Student: The target is the FeoA-like domain-containing protein of a ferrous iron transporter from Eubacteriales: MTLQNGEIGKYYQVTGLEMEGNLLQRLQALGLTVGTKIKVQNRKKDGAVIFKVRGTRLAVGKRIARQIEIEEAVEGGHENE

The starting binder is this nanobody: EVQLVESGGGLVQPGRSLTLSCAASGFTSSDYFMGWYRQAPGKQRELVAAIVSGYTEYADSVKGRFTISRDNAKNSIYLQMNSLRPEDTALYYCALAEDVASFSNPSLMDYWGQGTQVTVSS

Modelled complex:
């Protein structure tokens, strides 16, 4: 599944990033890497997804959210690994 | 080239209202984020209000007085400023980020307008 389908209040683990180039590098520098746990904080239907990664709240548009692969994760415990 | 055109600043009396506008053009991403920031003399630039797909965020000092809105057809944002106070006096900047944003961190905004001055004084 992708971040576009993430549910508010749920934790996910990033399993893939399909974008390339400067956007990929920029997201990785913000802490969004494969294996990283995130929490979906807010979203609107057909809109941006607001999520938390390593204590930072980020927003991405729906096109970019479809390029972030995720799987459901356990709540809370592994954010810092 | 990305352009951000701010308007609506001016001199107003305390307790009055003012509406700022910002029109954006020239960006290539369909996923973009916009917000208002302000900087008073001798102070750091701070978030005022930001909007993404209907989700809004406000600085604590303006909650209940300011309202951000967006017109997607015009690629524009607006800031309705009510009950203005002298401490709201600042240069107000429109900012835009393509693809990814963190509103609490101005360094993630990609483009800035030149600013519009708001002065609240008798």
């Amino acid at each position: 599944m992708t971040l576009q389908n993430g549910e508010i209040g749920k934790y996910y683990q990033v399993t893939g990033l399909e974008m390339e180039g400067n956007l990929l590098q920029r997201l990785q520098a913000l802490g969004l890497t494969v294996g990283t746990k995130i929490k979906v904080q807010n979203r609107k239907k057909d809109g941006a997804v607001i999520f938390k990664v390593r204590g930072t709240r980020l927003a991405v548009g729906k096109r970019i959210a479809r390029q972030i692969e995720i799987e459901e994760a356990v709540e809370g415990g592994h954010e810092n690994e | 080239e990305v352009q951000l055109v701010e308007s609506g600043g001016g001199l107003v009396q305390p307790g009055r209202s003012l509406t700022l506008s910002c029109a954006a053009s020239g960006f290539t991403s369909s996923d973009y984020f916009m917000g208002w920031y302000r900087q008073a003399p001798g102070k750091q630039r701070e978030l005022v209000a930001a909007i993404v797909s209907g989700y809004t965020e406000y600085a604590d000092s303006v909650k209940g007085r300011f309202t951000i809105s967006r017109d997607n057809a015009k690629n524009s944002i607006y800031l309705q400023m009510n009950s203005l106070r002298p401490e709201d006096t600042a240069l107000y900047y429109c900012a835009l980020a393509e693809d990814v944003a963190s509103f609490s961190n101005p360094s993630l905004m990609d483009y800035w307008g030149q600013g519009t001055q708001v002065t609240v004084s008798s």

Where do they meet?

Tutor: The site combines target strands, carrying A48, I50 and R57 through V60, with helices carrying L23, R26, L27, L30 and R63. The nanobody's CDR1 lies near target A59 through R63, CDR2 covers the area around A48 and I50, and CDR3 reaches from A59 to the helix bearing R26. Numbering is sequential along each chain, with no antibody scheme. All structures and binding effects here are computational predictions, and none comes from an experiment.

Student: What does S30R + L108V do to the nanobody?

Tutor: Predicted affinity is about the same, so the starting design remains the current lead. In CDR1, residue 30 only grazes target R63, whether serine or arginine. In CDR3, V108 keeps leucine's contact with target L30 and its backbone hydrogen bond to R26, which may be why the smaller side chain is tolerated.

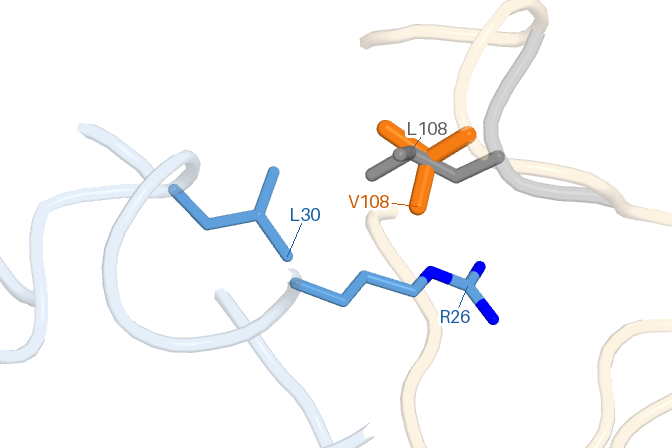
L108V beside target R26 and L30, with the old side chain in gray, the new one in orange and target residues in blue. The close-ups each come from a single predicted structure, whose polar contacts are dashed; the text counts only contacts that most of the models share.

Student: And D99N?

Tutor: There is no real change in predicted affinity, and the lead stays. D99 in CDR3 touches target L23 and forms a salt bridge with R63. Neutral asparagine gives up the bridge, keeps L23 and adds I64. Either the bridge contributes little or the new packing offsets its loss.

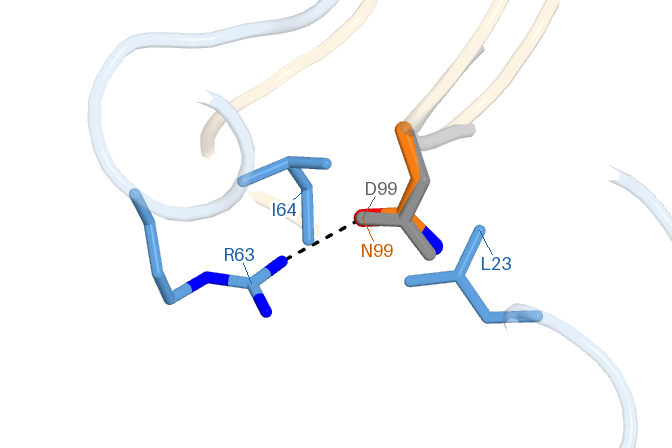
D99N with target L23, R63 and I64.

Student: How does S53D + E57R fare?

Tutor: Predicted affinity is higher, and this design becomes the current lead. Both mutations are in CDR2. Where S53 rests against target G47, D53 lies against K44, hydrogen-bonds to it through its own backbone, and bonds to the backbone of A48. E57R, meanwhile, replaces a salt bridge to target R57 with a close pair of positive charges. That looks unfavorable, so D53 is the likelier contributor, though this design cannot separate them.

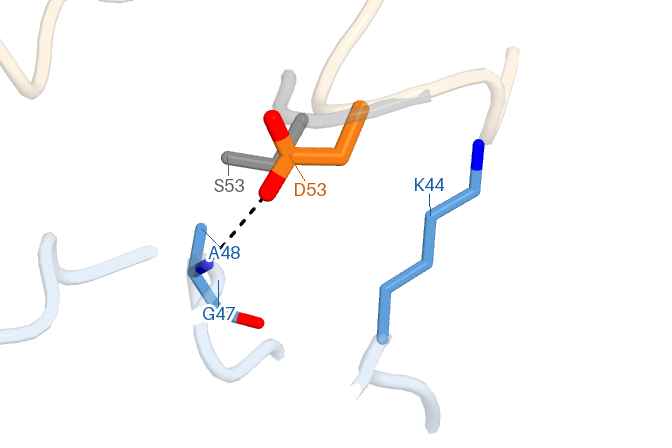
S53D with target K44, G47 and A48.

Student: What happens with D53S alone?

Tutor: Predicted affinity is lower, so the lead keeps D53. Serine still touches target K44 and finds a hydrogen bond to D46, but the bonds to K44 and the A48 backbone disappear. This isolates the benefit of aspartate, whose carboxylate plausibly suits a spot offering a backbone hydrogen bond beside a lysine.

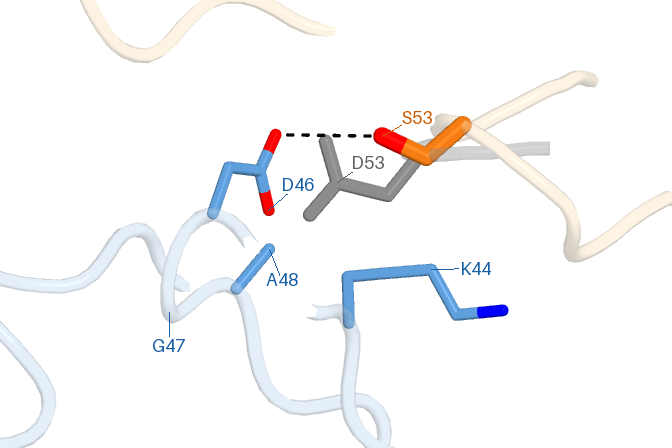
D53S among target K44, D46, G47 and A48.

Student: What about S29V + V52F?

Tutor: Predicted affinity is far lower, and neither mutation is kept. In the lead, S29 of CDR1 has no lasting target contact, while V52 of CDR2 sits against target I50. A phenyl ring might crowd that strand surface, but the variant cannot be placed reliably, and either mutation could be responsible.

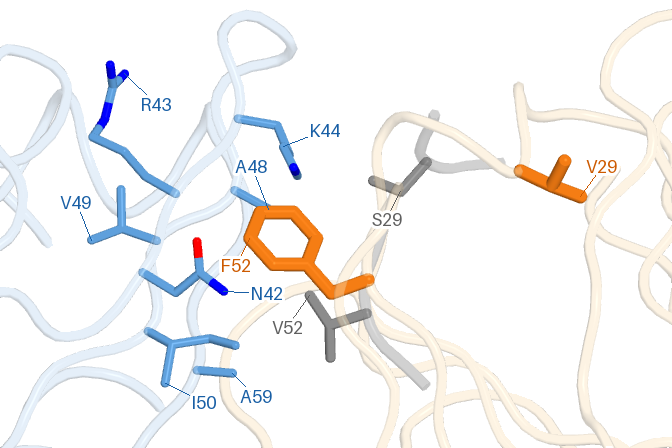
V52F and S29V, with target residues including K44, A48, I50 and A59.

Student: What does D31S do?

Tutor: It gives far lower predicted affinity, so D31 stays. In the lead, this CDR1 aspartate lies against target G61 and hydrogen-bonds to the K62 backbone. Serine is shorter and uncharged, so it may lack the reach or charge suited to the area beside target K62 and R63. With no dependable structure of the complex, that remains an inference.

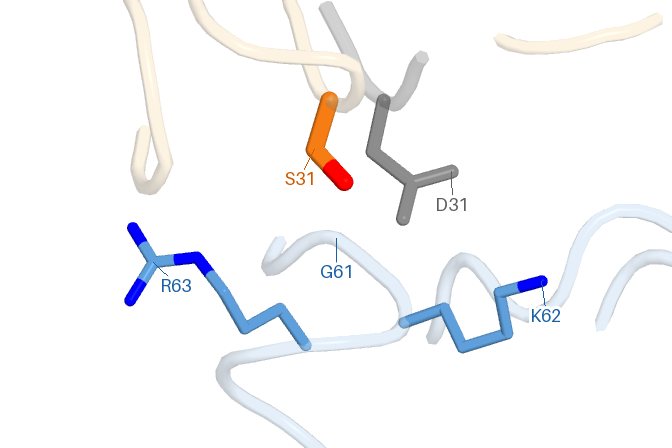
D31S beside target G61, K62 and R63.

Student: And F33V + S104L?

Tutor: This design's predicted affinity is far lower, and it is set aside. F33 in CDR1 spreads over target A48, A59 and V60, whereas S104 in CDR3 has no consistent partner. Valine probably cannot cover those small residues as a ring does, but the variant's placement is uncertain and S104L may contribute.

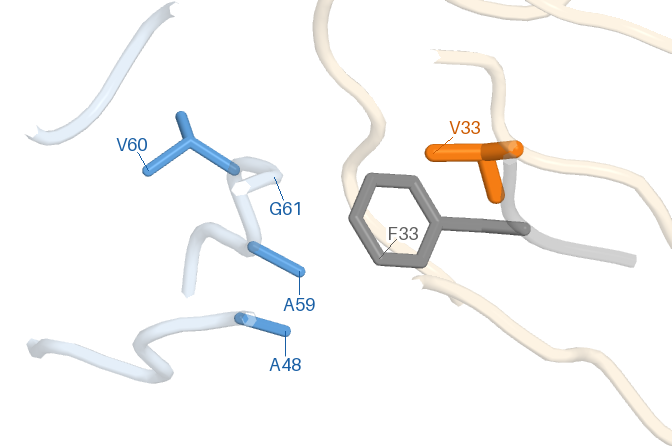
F33V with target A48, A59, V60 and G61.

Student: How does S107D compare?

Tutor: Predicted affinity is essentially level with the lead, which is retained. S107 in CDR3 bonds through its backbone to target R26. D107 makes no persistent contact, but the backbone of neighboring L108 picks up a bond to R26, perhaps compensating.

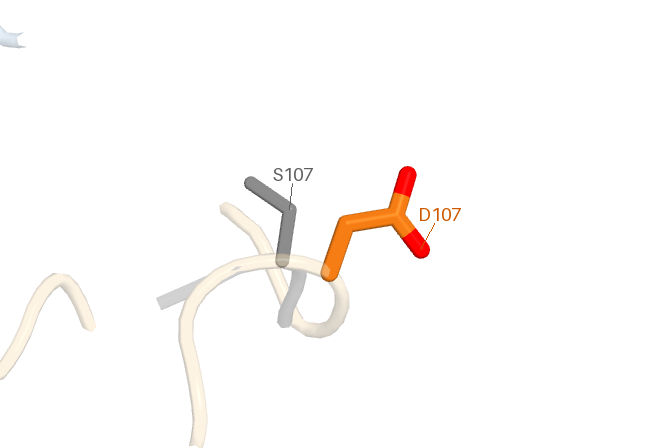
S107D with the old binder overlaid on the new pose and no target residue near enough to draw.

Student: What comes of F33I + D53P?

Tutor: Far lower predicted affinity, leaving the lead unchanged. Isoleucine removes the ring covering target A48, A59 and V60. Proline removes the carboxylate near target K44 and A48 and constrains the CDR2 backbone. Either could hurt, and no trustworthy bound arrangement emerges to tell them apart.

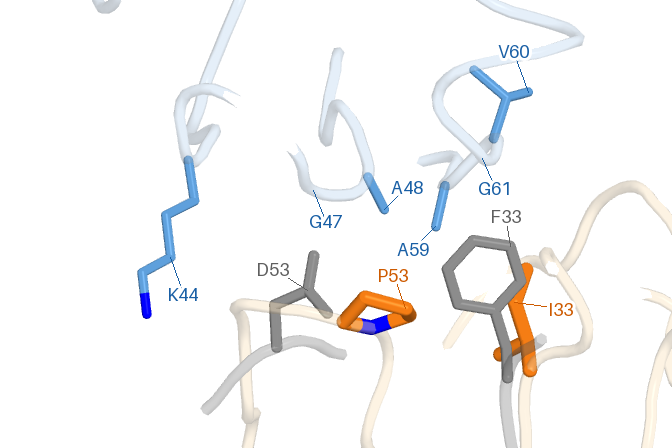
F33I and D53P, with target residues including K44, A48, A59 and V60.

Student: And D53G + A101G?

Tutor: Predicted affinity is again far lower, and both are dropped. In the lead, D53 engages target K44 and A48, and A101 in CDR3 bonds backbone to backbone with target A59. Glycines remove the side chains and may loosen both loops, though the complex is too uncertain to show which contacts survive.

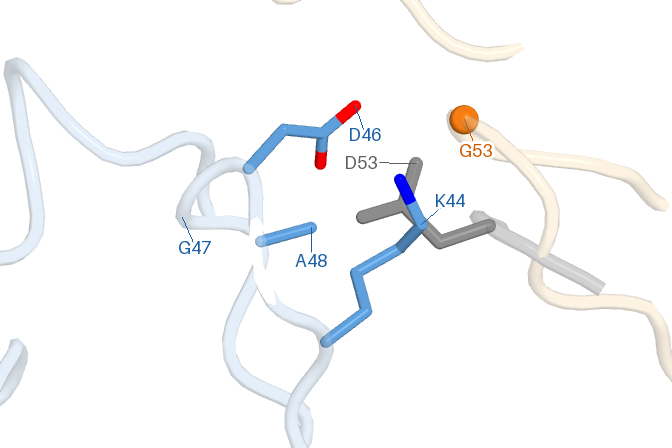
D53G near target K44, D46, G47 and A48.

Student: What about A101F?

Tutor: With this mutation predicted affinity is higher, making it the current lead. F101 preserves the backbone bond to target A59 and adds packing against that residue. Nearby, binder V52 also reaches A59, and binder F103 gains a backbone bond with target R57, while binder D31 bonds to the backbone of target R63. A larger hydrophobic side chain may help seat CDR3 along the strand.

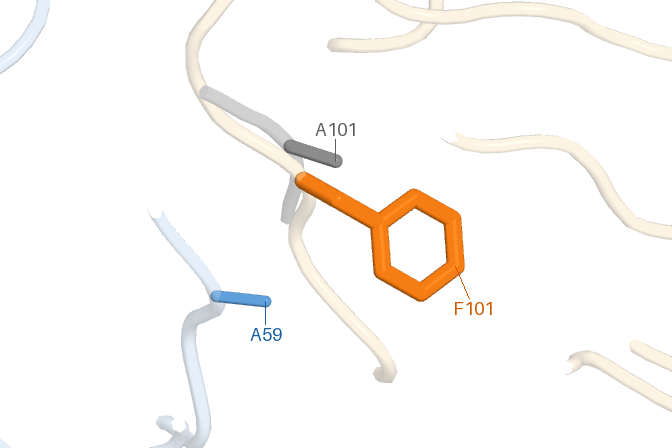
A101F beside target A59.

Student: Does F101I change anything?

Tutor: Predicted affinity hardly moves, so F101 stays. Isoleucine retains both the backbone bond and the packing at target A59, with some shuffling of nearby contacts. The position apparently accepts hydrophobic bulk without needing an aromatic ring.

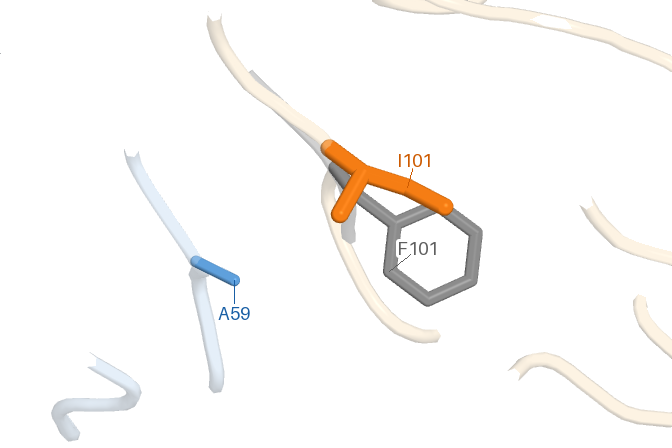
F101I beside target A59.

Student: And D53S + F101I together?

Tutor: That pair has lower predicted affinity and is not carried forward. I101 holds its contacts with target A59, but S53 again exchanges the bonds to target K44 and A48 for one to D46. Binder F33 and V52 also lose some strand packing. Since F101I alone is neutral, the evidence points to D53S.

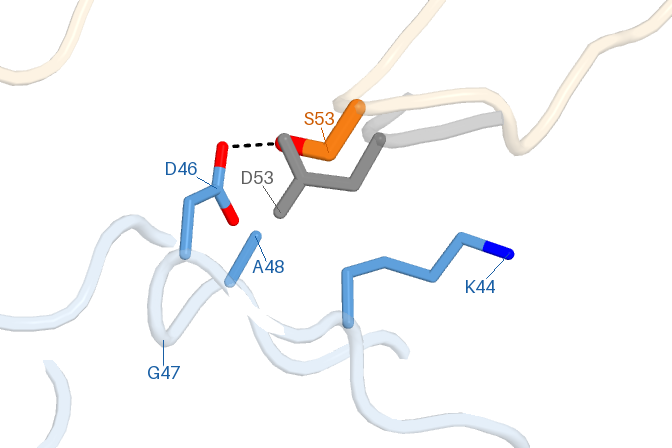
D53S with target K44, D46, G47 and A48.

Student: How about F101V + L108F?

Tutor: Predicted affinity comes out lower, and the lead holds. V101 keeps the bond and packing with target A59, while F108 keeps leucine's contacts and adds packing against target R26. The contacts do not explain the decline, and neither mutation is tested alone.

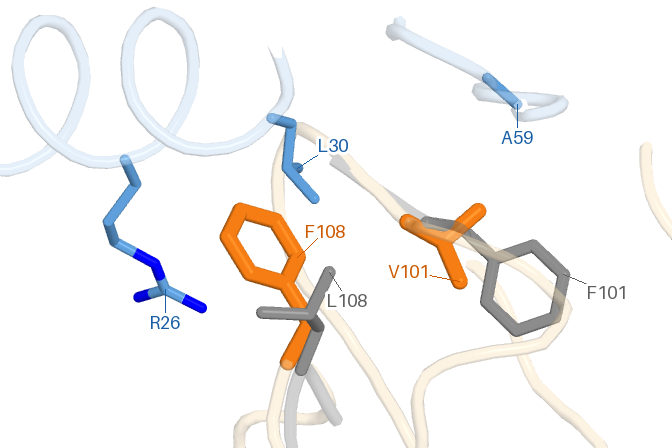
F101V and L108F with target R26, L30 and A59.

Student: What does R57E + L108Q give?

Tutor: Higher predicted affinity, and both mutations enter the current lead. Glutamate at binder position 57 restores the salt bridge with target R57 in place of like charges. Q108, like leucine, touches target L30 and bonds through its backbone to R26, and binder S104 now meets target T56. Relieving the repulsion is an appealing explanation, but the credit cannot be divided.

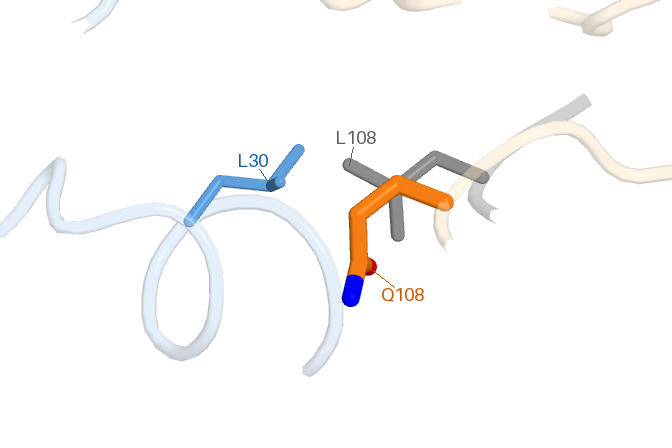
L108Q beside target L30.

Student: And V52I + D53S?

Tutor: Predicted affinity is lower, so neither is adopted. V52 touches target I50 and A59, whereas I52 keeps only A59. S53 touches target K44 and bonds to D46 but loses the bond to the A48 backbone. That fits the earlier serine designs, although V52I may add to the cost.

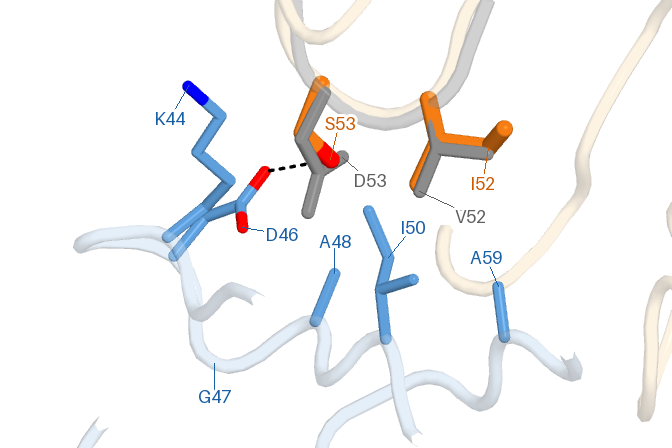
D53S and V52I, with target residues including K44, D46, A48, I50 and A59.

Student: What is the effect of F103M?

Tutor: Methionine gives lower predicted affinity, and F103 remains. This CDR3 ring lies across target I50, R57 and L58. M103 keeps I50 and R57, including the backbone bond, but loses L58, and binder Q108 loses its bond to target R26. A broad, rigid ring seems to fill this surface better than a flexible chain.

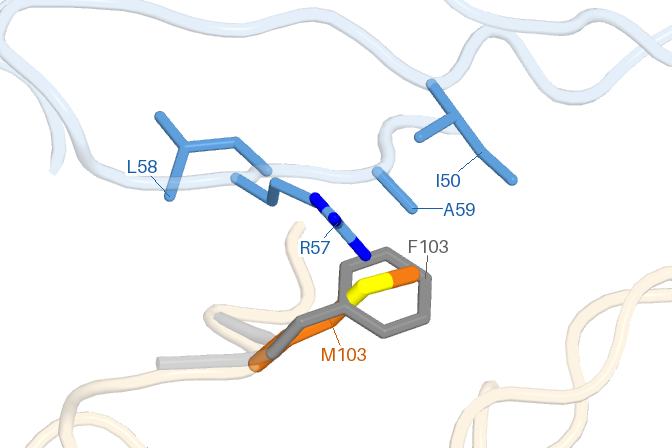
F103M with target I50, R57, L58 and A59.

Student: How does A97G + Q108L fare?

Tutor: Its predicted affinity is lower, so the lead stands. Residue 97 in CDR3 has no stable target contact in either form. L108 keeps glutamine's contacts and adds packing against target R26. Elsewhere, binder F33 shifts from target A59 to G61, S104 leaves target T56, and hydrogen bonds appear at target G61 and K62. These mixed changes offer no clear cause: glycine may loosen the loop, or glutamine may suit position 108 better.

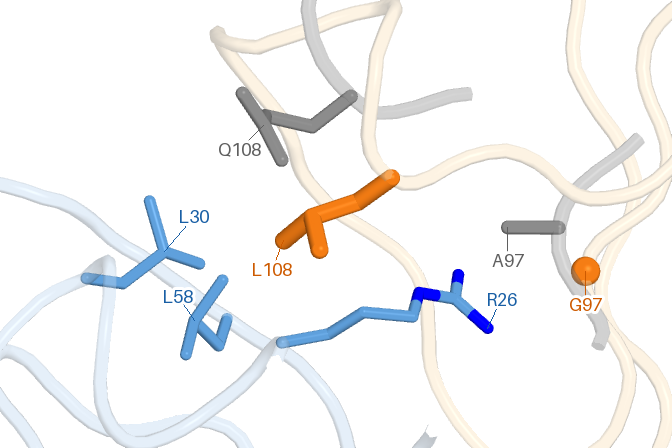
Q108L and A97G with target R26, L30 and L58.

Student: Which design ranks highest overall?

Tutor: The one differing from the start by S53D + A101F + L108Q. Its predicted affinity is far higher than the starting nanobody's, with moderate confidence in the modelled interface. Its sequence is: EVQLVESGGGLVQPGRSLTLSCAASGFTSSDYFMGWYRQAPGKQRELVAAIVDGYTEYADSVKGRFTISRDNAKNSIYLQMNSLRPEDTALYYCALAEDVFSFSNPSQMDYWGQGTQVTVSS

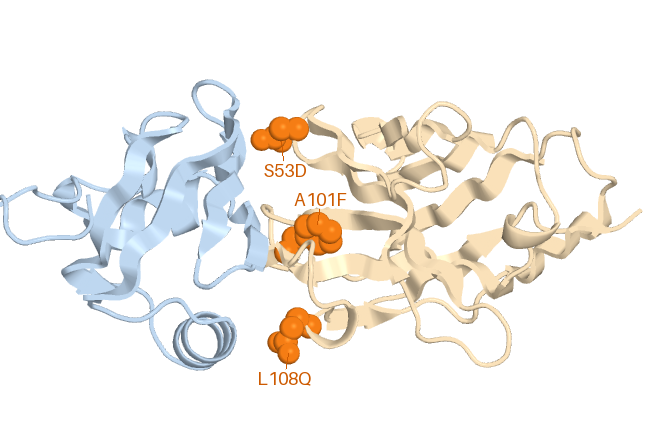
The whole final complex, with the target in pale blue, the binder in pale orange and side chains that differ from the start as orange spheres.

Student: So what does this target want from a binder?

Tutor: The predictions favor hydrophobic cover over the target strands around A48, I50 and L58 through V60. The binder supplies it with rings at F33 and F103, a compact V52, and phenylalanine or isoleucine at 101, though the evidence for 33 and 52 comes only from paired mutations. Backbone bonds from binder 101 and 103 align CDR3 with target A59 and R57.

Around that core, they favor aspartate at binder 31, beside target G61, and at 53, bonding to the target A48 backbone. The top design also pairs binder E57 and D110 with target R57 and R26, and sets V100 and Q108 against the helix at target L30, though none of these is tested alone. Binder 99 and 107 tolerate the substitutions tried.

The predictions argue against serine at 31 or 53 and methionine at 103. More tentatively, they disfavor losing the ring at 33, enlarging 52, or putting glycine or proline into the loop positions sampled here.